The target was a DUF1450 domain-containing protein from Aneurinibacillus, possibly represented here by a single domain, and its partner was a helical minibinder of 86 residues.

Target sequence: MSNKIKVEFCQNNVNRHASSQNALAFVKEHVPEDTVHLVEMKCGGICVACKMSPYALIDKKYVTSLDADEFFQRFKKELEKQTAAATARKAI

Starting binder: SKKEILEKYADRMIQAETKEEAKEIAKEMVRFVKENGFSEEVINAVKSYAQDAIEKIEKAEDDSELSKWAADGAFKIMAEVLKNLN

Here is the predicted structure of the unmutated complex.
Amino acid sequence: MSNKIKVEFCQNNVNRHASSQNALAFVKEHVPEDTVHLVEMKCGGICVACKMSPYALIDKKYVTSLDADEFFQRFKKELEKQTAAATARKAI
Amino acid sequence: SKKEILEKYADRMIQAETKEEAKEIAKEMVRFVKENGFSEEVINAVKSYAQDAIEKIEKAEDDSELSKWAADGAFKIMAEVLKNLN
């Protein structure tokens, strides 16, 4: 129940990059609300990357890629990894 | 190509798991730019961005800060290089 992973998107980054918007939509549509605490923030502190590439934070780790399709796959993999790791740590 | 090579360096830096890995890749990017026909202006800008990134990475206190400054540095270097790519 309380194994939520914080997932953060920058509003400007989502507005600039379809892949970021797709990742945000994926979380809203396909990830259970009790798994993720979704935050849409104004700025993530990496303005050059924000203009150039999609990015997000998963449990405070920055996830990005120079390739938009790779970003989405990398985002999904990292979310699965962090969710599994959080569950494993708490079960021990 | 120069672009593809630098993109691979930047992608490795973005994904670095340790401070040592991230700092070494930043140094490799500087060496690549110095050795591959970029102007002195570009070389100096890339050296400055890399040094700034290395300093911030060294001071990082956790994986969040490491990933932040590695990404920030990688993209600042790439932005400078891509404006001036021949």

The site comprised a largely nonpolar loop and helix spanning target G44 to S53, a strand and adjoining loops from target K60 to L66, and target R74 on another helix. The binder faced it with helices 1 and 4. All structures and binding effects described here were predicted by computation, and none was measured in an experiment. Each design was made from the best one so far, termed the incumbent. Residues belong to the binder unless marked as the target's.

## Design 1: S64T+F75H

On helix 4, S64 hydrogen-bonded to the backbone of target K60, while F75 lay against target A49, M52, S53, T64 and L66. Predicted binding was stronger, and this design became the incumbent. T64 preserved the backbone bond, H75 gave up target L66 but hydrogen-bonded to target S53, and K68 reached target I46. A ring able both to pack and to pair with a hydroxyl may suit this partly polar patch, although neither edit was tested alone.

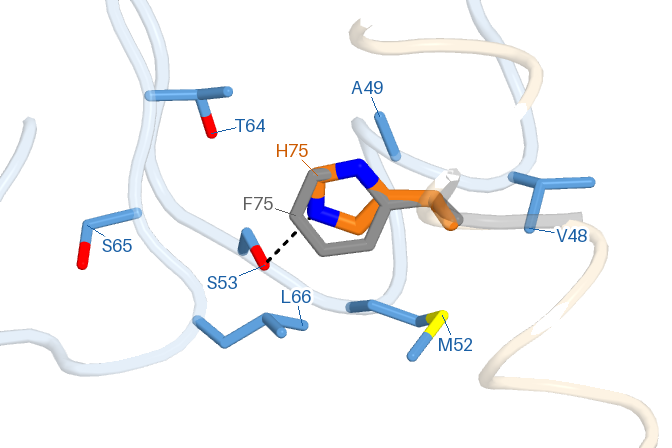
F75H beside target A49, M52 and S53, with the old side chain gray, the new one orange and target residues blue. Only one of the repeated predictions is pictured each time, with dashes for its possible hydrogen bonds; the text follows the consensus of the predictions, so the two can differ.

## Design 2: E7D+Q15K+D63M+L82G

On helix 1, E7 touched target L66 and Q15 touched target R74; on helix 4, D63 and L82 grazed target K61 and M52, respectively. The design scored far below the incumbent and could not be placed reliably on the target. Lysine may have been repelled by target R74, and glycine may have loosened helix 4.

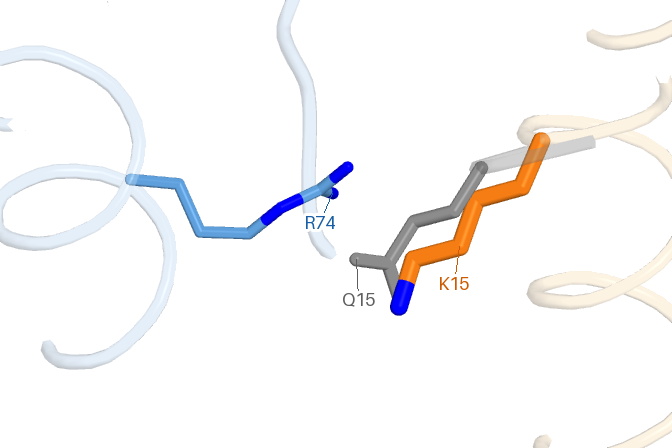
Q15K shown with target R74.

## Design 3: D11E+I14V+K76V+A79L

D11 formed a salt bridge with target R74, I14 rested on target T64, K76 met target V48, and A79 lay just within reach of target V48 and M52. Predicted affinity fell sharply. The binding geometry was uncertain, so the loss could not be traced to any contact.

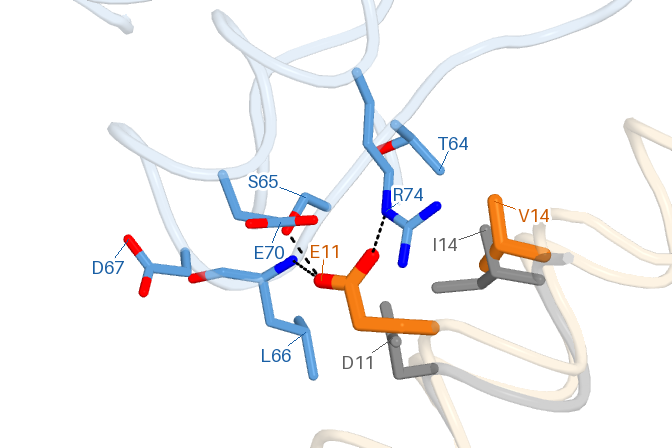
D11E+I14V near target T64, L66 and R74.

## Design 4: I14D+Q15W+A71Q+D72Y

I14, Q15 and D72 contacted target T64, R74 and I46, respectively, while A71 on helix 4 brushed target I46 and T64. The predicted effect was strongly negative, and no dependable complex emerged. A charge at a nonpolar contact, together with three larger side chains, plausibly spoiled the fit.

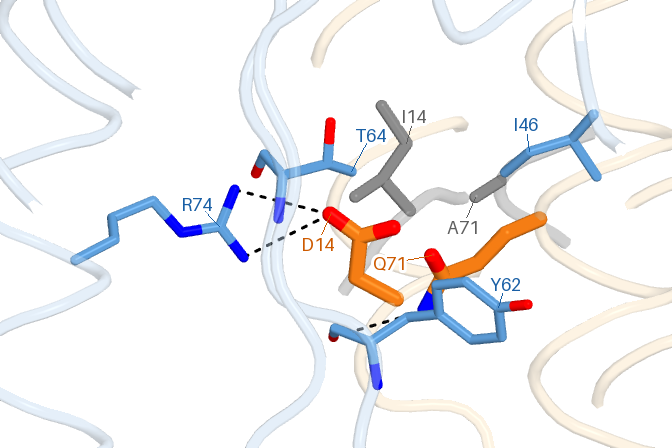
I14D+A71Q with target I46, Y62, T64 and R74.

## Design 5: E7V+S67N+H75A+K76I

E7 and K76 touched target L66 and V48, respectively, S67 bonded to the backbone of target Y62, and H75 occupied the patch around target S53. Predicted binding was much weaker, with the binder's position unresolved. Removing the histidine ring may have left a gap, though the other edits could also have contributed.

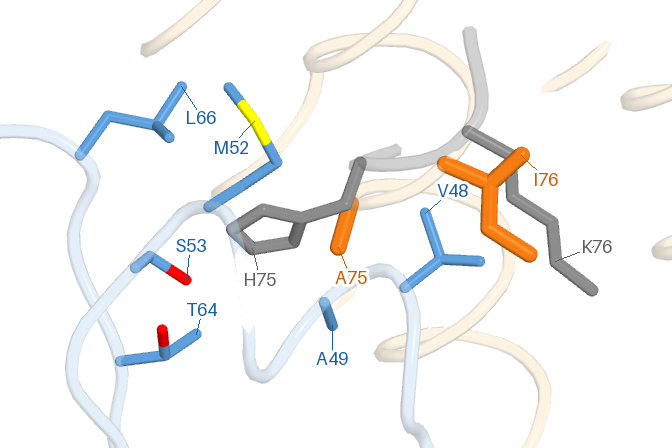
H75A+K76I facing target V48, A49, M52 and S53.

## Design 6: D11E+A26L+S67K+K76Q

D11 paired with target R74, S67 sat against target Y62, and K76 met target V48; A26 on helix 2 had no lasting target contact. These edits were expected to reduce affinity greatly. No reliable arrangement was found, but lysine may have crowded the target strand, or leucine may have disturbed the binder's fold.

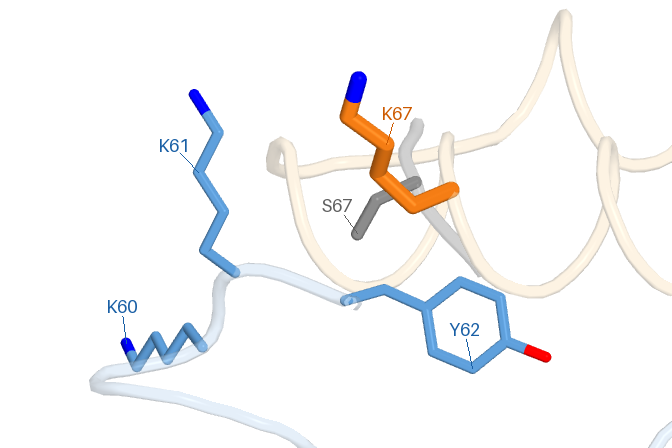
S67K beside target K60, K61 and Y62.

## Design 7: I14V+D72S

Both edits shortened a contacting side chain: I14 lay against target T64, and D72 against target I46. Predicted affinity fell steeply, and the model settled on no clear binding mode. The smaller residues may have left too little packing at these two points.

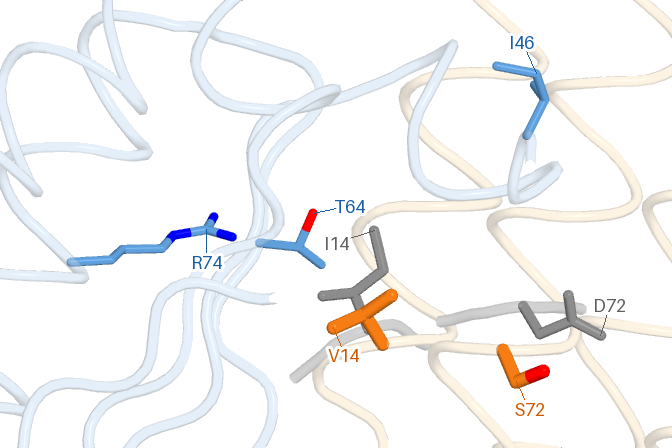
I14V+D72S with target I46, T64 and R74.

## Design 8: D11S+K68Q

D11 supplied the salt bridge to target R74, and K68 on helix 4 stretched across target G45, I46 and Y62. The pair scored far below the incumbent, leaving no trustworthy contacts to inspect. Loss of the acid at position 11, altered packing at 68, or both could have been responsible.

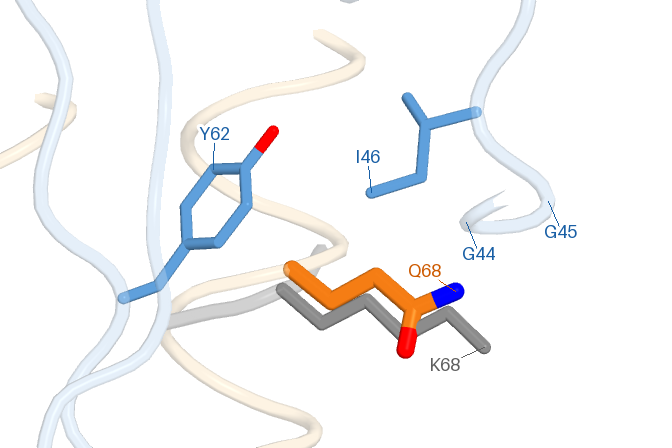
K68Q near target G44, G45, I46 and Y62.

## Design 9: E41R+A71I+D72E+M78L

E41 on helix 3 made no persistent target contact. On helix 4, A71 grazed target I46 and T64, D72 rested on target I46, and M78 skimmed target M52 and L66. Predicted affinity rose, and all four edits were carried forward in the new incumbent.

I71 packed against target Y62 and T64, and L78 against target M52 and L66, while R41 stayed out of the interface. E72 touched target I46 and V48 and hydrogen-bonded to the backbone of target C47, V48 and A49. Its extra methylene probably brought the carboxylate within reach of amide groups at the start of the target helix. Nearby, A79 gained target M52, H75 exchanged target T64 for target V48 and L66, and S67 lost its backbone bond. Closer nonpolar packing and the new hydrogen bonds may both have helped.

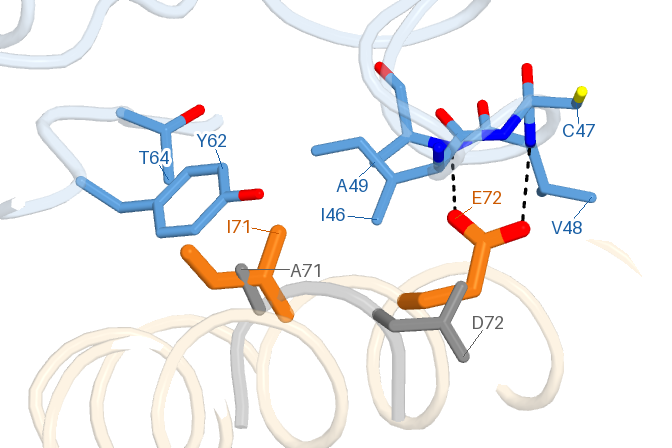
D72E+A71I with target I46 to A49, Y62 and T64.

## Design 10: A10G+D11N+H75Y+L78I

A10 on helix 1 brushed target L66, D11 paired with target R74, H75 bonded to target S53, and L78 covered target M52 and L66. The combination had a large negative predicted effect. Y75 retained the hydrogen bond, but N11 lost the salt bridge, I78 lost target L66, and S67 left target Y62. These losses may have added up, perhaps compounded by glycine's poor helix propensity.

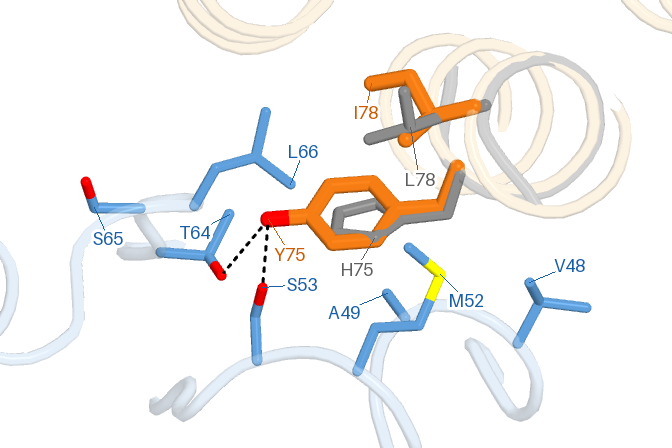
H75Y+L78I against target M52, S53 and L66.

## Design 11: I14L+E72Q

I14 touched target T64, and E72 engaged the backbone of target C47 to A49. Predicted binding was weaker. L14 spread onto target S65 and L66, whereas Q72 lost the bond to target C47 while keeping the others. A neutral amide probably suited the start of the helix less well than a carboxylate, although a cost from leucine could not be excluded.

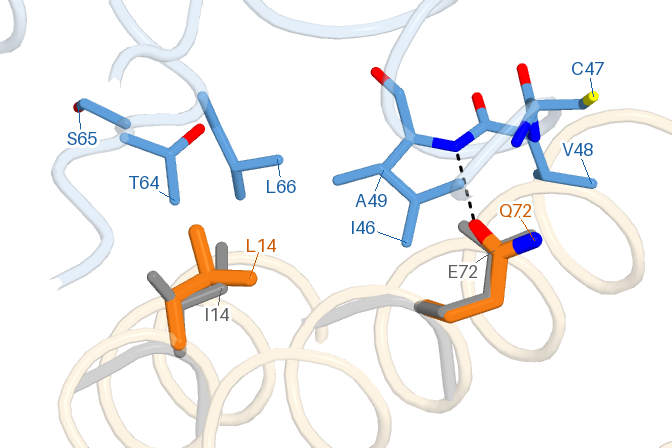
E72Q+I14L with target I46 to A49 and T64 to L66.

## Design 12: E7Y+A10K+K68I+K76I

E7 and, more faintly, A10 contacted target L66; K68 spanned target I46 and Y62, and K76 met target V48. This design scored far below the incumbent and yielded no credible placement. Branched isoleucines may have been poor substitutes for long, flexible lysines, but the cause remained open.

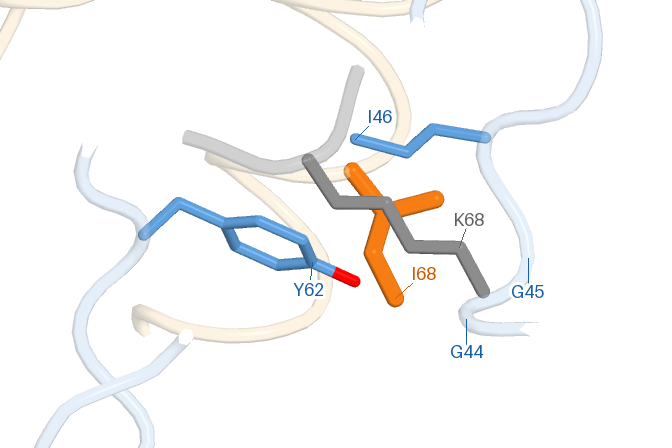
K68I beside target G45, I46 and Y62.

## Design 13: D11P+K68M+I71R+E72R

D11 bridged to target R74, K68 and I71 shared target Y62, and E72 bonded to the backbone of target C47 to A49. A large reduction in affinity was expected, and the complex was poorly defined. Proline could have distorted helix 1, and arginine at 72 could not accept hydrogen bonds as glutamate had.

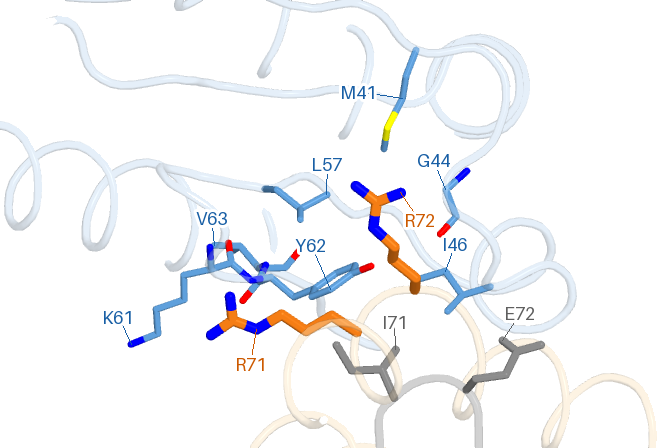
E72R+I71R laid onto the earlier design's pose, near target M41, I46 and Y62.

## Design 14: Q15Y+T64Q+K68Y+A79Q

Q15 contacted target R74, T64 met target K60 and Y62, K68 lay on target I46 and Y62, and A79 touched target M52. Predicted affinity fell markedly. The replacements kept those partners, while Y68 added a backbone bond to target G45 and Q79 reached target V48. E72, however, lost its bond to target C47 and its packing against target V48, suggesting that bulkier neighbours had shifted it.

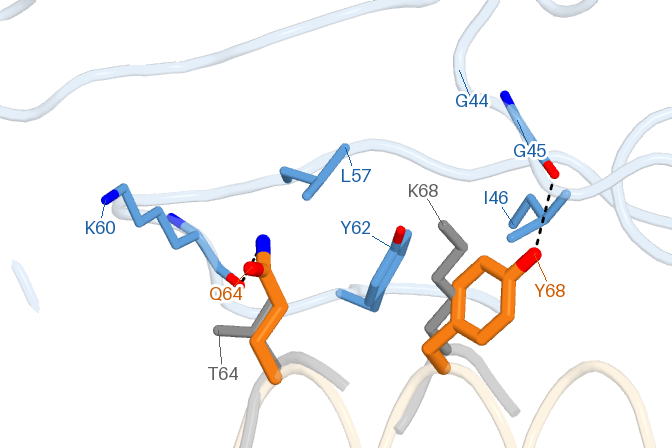
K68Y+T64Q with target G45, I46, K60 and Y62.

## Design 15: E7K+D11E

E7 lay against target L66, and D11 was paired with target R74. Predicted binding was essentially unchanged, so the incumbent stayed. K7 only grazed target L66, while E11 traded the salt bridge for hydrogen bonds to target S65 and the backbone of target L66. Q15 gained bonds to target R74 and the backbone of target T64. The new network apparently compensated for the old one.

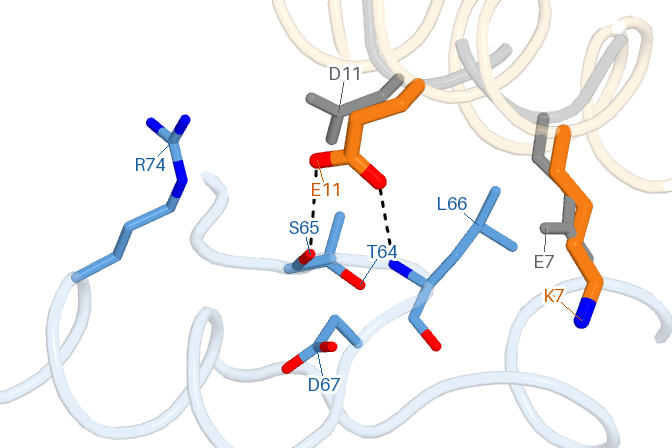
D11E+E7K near target S65, L66 and R74.

## Design 16: E7R+A10L+Q15E+E72D

E7 and, marginally, A10 touched target L66, Q15 rested on target R74, and E72 held the start of the target helix at C47. The predicted effect was strongly negative. Although E15 gained a salt bridge to target R74, D72 kept only target I46, H75 and K76 lost target V48, and A79 lost target M52. Weakened contact along helix 4 may have outweighed the gain on helix 1.

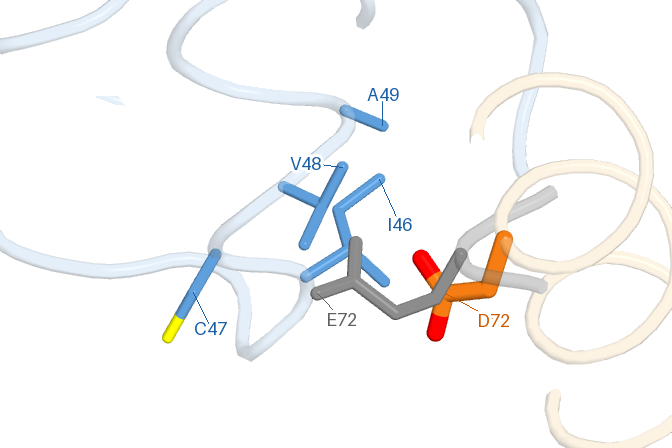
E72D beside target I46, C47, V48 and A49.

## Design 17: A10S+I14L+S67P+A79L

A10 skimmed target L66, while I14, S67 and A79 contacted target T64, Y62 and M52, respectively. Predicted binding was far weaker, and the new contacts could not be established. Proline within helix 4 was a plausible cause, as was crowding at position 79.

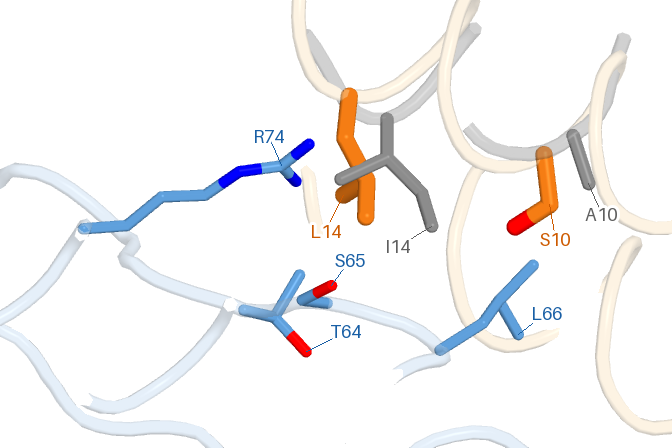
I14L+A10S laid onto the earlier design's pose, with target T64, S65, L66 and R74.

## Design 18: A10V+T64F+E72D+L78I

A10 brushed target L66, T64 bonded to the backbone of target K60, E72 bonded to that of target C47 to A49, and L78 covered target M52 and L66. The design scored about level with the incumbent and was not adopted. F64 and D72 lacked the backbone bonds and I78 lost target L66, but V10 packed against that leucine and F64 against target L57, K60 and Y62. Added nonpolar contact may have offset the losses; evidently neither E72D nor L78I was prohibitive in every setting.

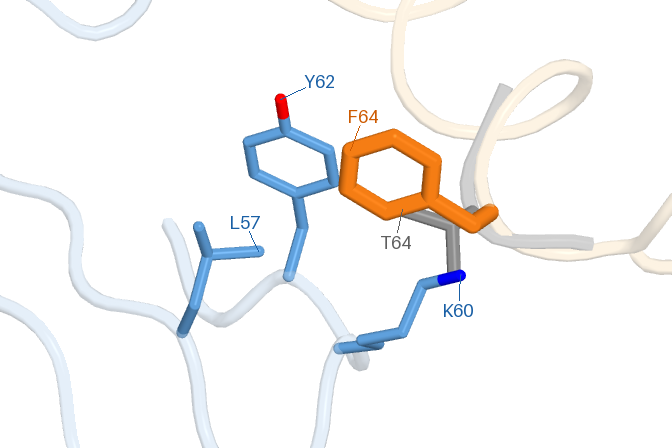
T64F with target L57, K60 and Y62.

## Design 19: E7R+D11E+L66M+A70G

E7 touched target L66 and D11 bridged to target R74, whereas the binder's own L66 and A70, on helix 4, had no stable target partner. Predicted affinity held roughly steady, and the incumbent was retained. M66 and G70 remained outside the interface, R7 made only glancing contact, and E11 and Q15 reproduced the hydrogen bonds of design 15. This again suggested two comparable arrangements for helix 1.

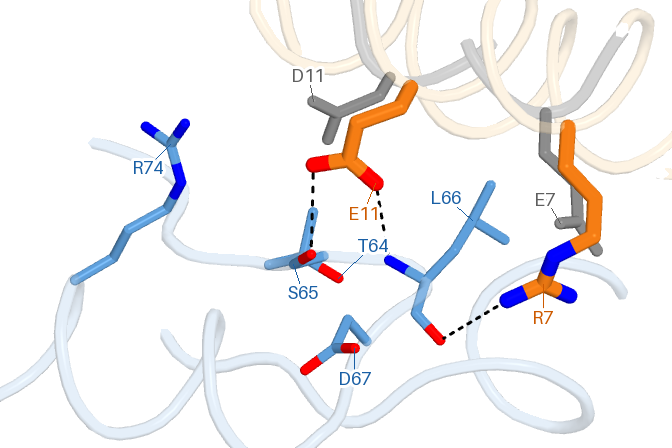
D11E+E7R beside target S65, L66 and R74.

## The preferred design and its interface

Design 9 was the best overall. It carried E41R+S64T+A71I+D72E+F75H+M78L relative to the start, its predicted binding was far stronger, and its interface was modelled with confidence.

Final binder: SKKEILEKYADRMIQAETKEEAKEIAKEMVRFVKENGFSERVINAVKSYAQDAIEKIEKAEDDTELSKWAIEGAHKILAEVLKNLN

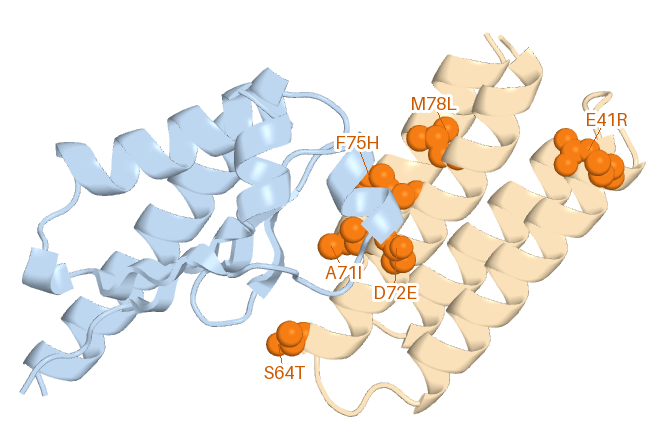
The final complex, with the target pale blue, the binder pale orange and side chains differing from the start as orange spheres.

The predictions favored an interface carried mainly by helix 4: glutamate at 72 to reach the backbone of target C47 to A49, histidine at 75 to pack and bond at target S53, and aliphatic residues at 71 and 78 to cover target Y62, T64, M52 and L66. Around these, they favored lysines at 68 and 76, small residues at 67 and 79, and threonine at 64, where phenylalanine was tolerated in one combination. On helix 1, they favored an acid at 11, isoleucine at 14 and glutamine at 15, while position 7 accepted a positive charge alongside E11.

The predictions disfavored prolines in the contacting helices, neutral replacements at 11, neutral or positive residues at 72, and added bulk at 67, 68 or 79. Because every design combined edits, these preferences remained inferences about side chains in context.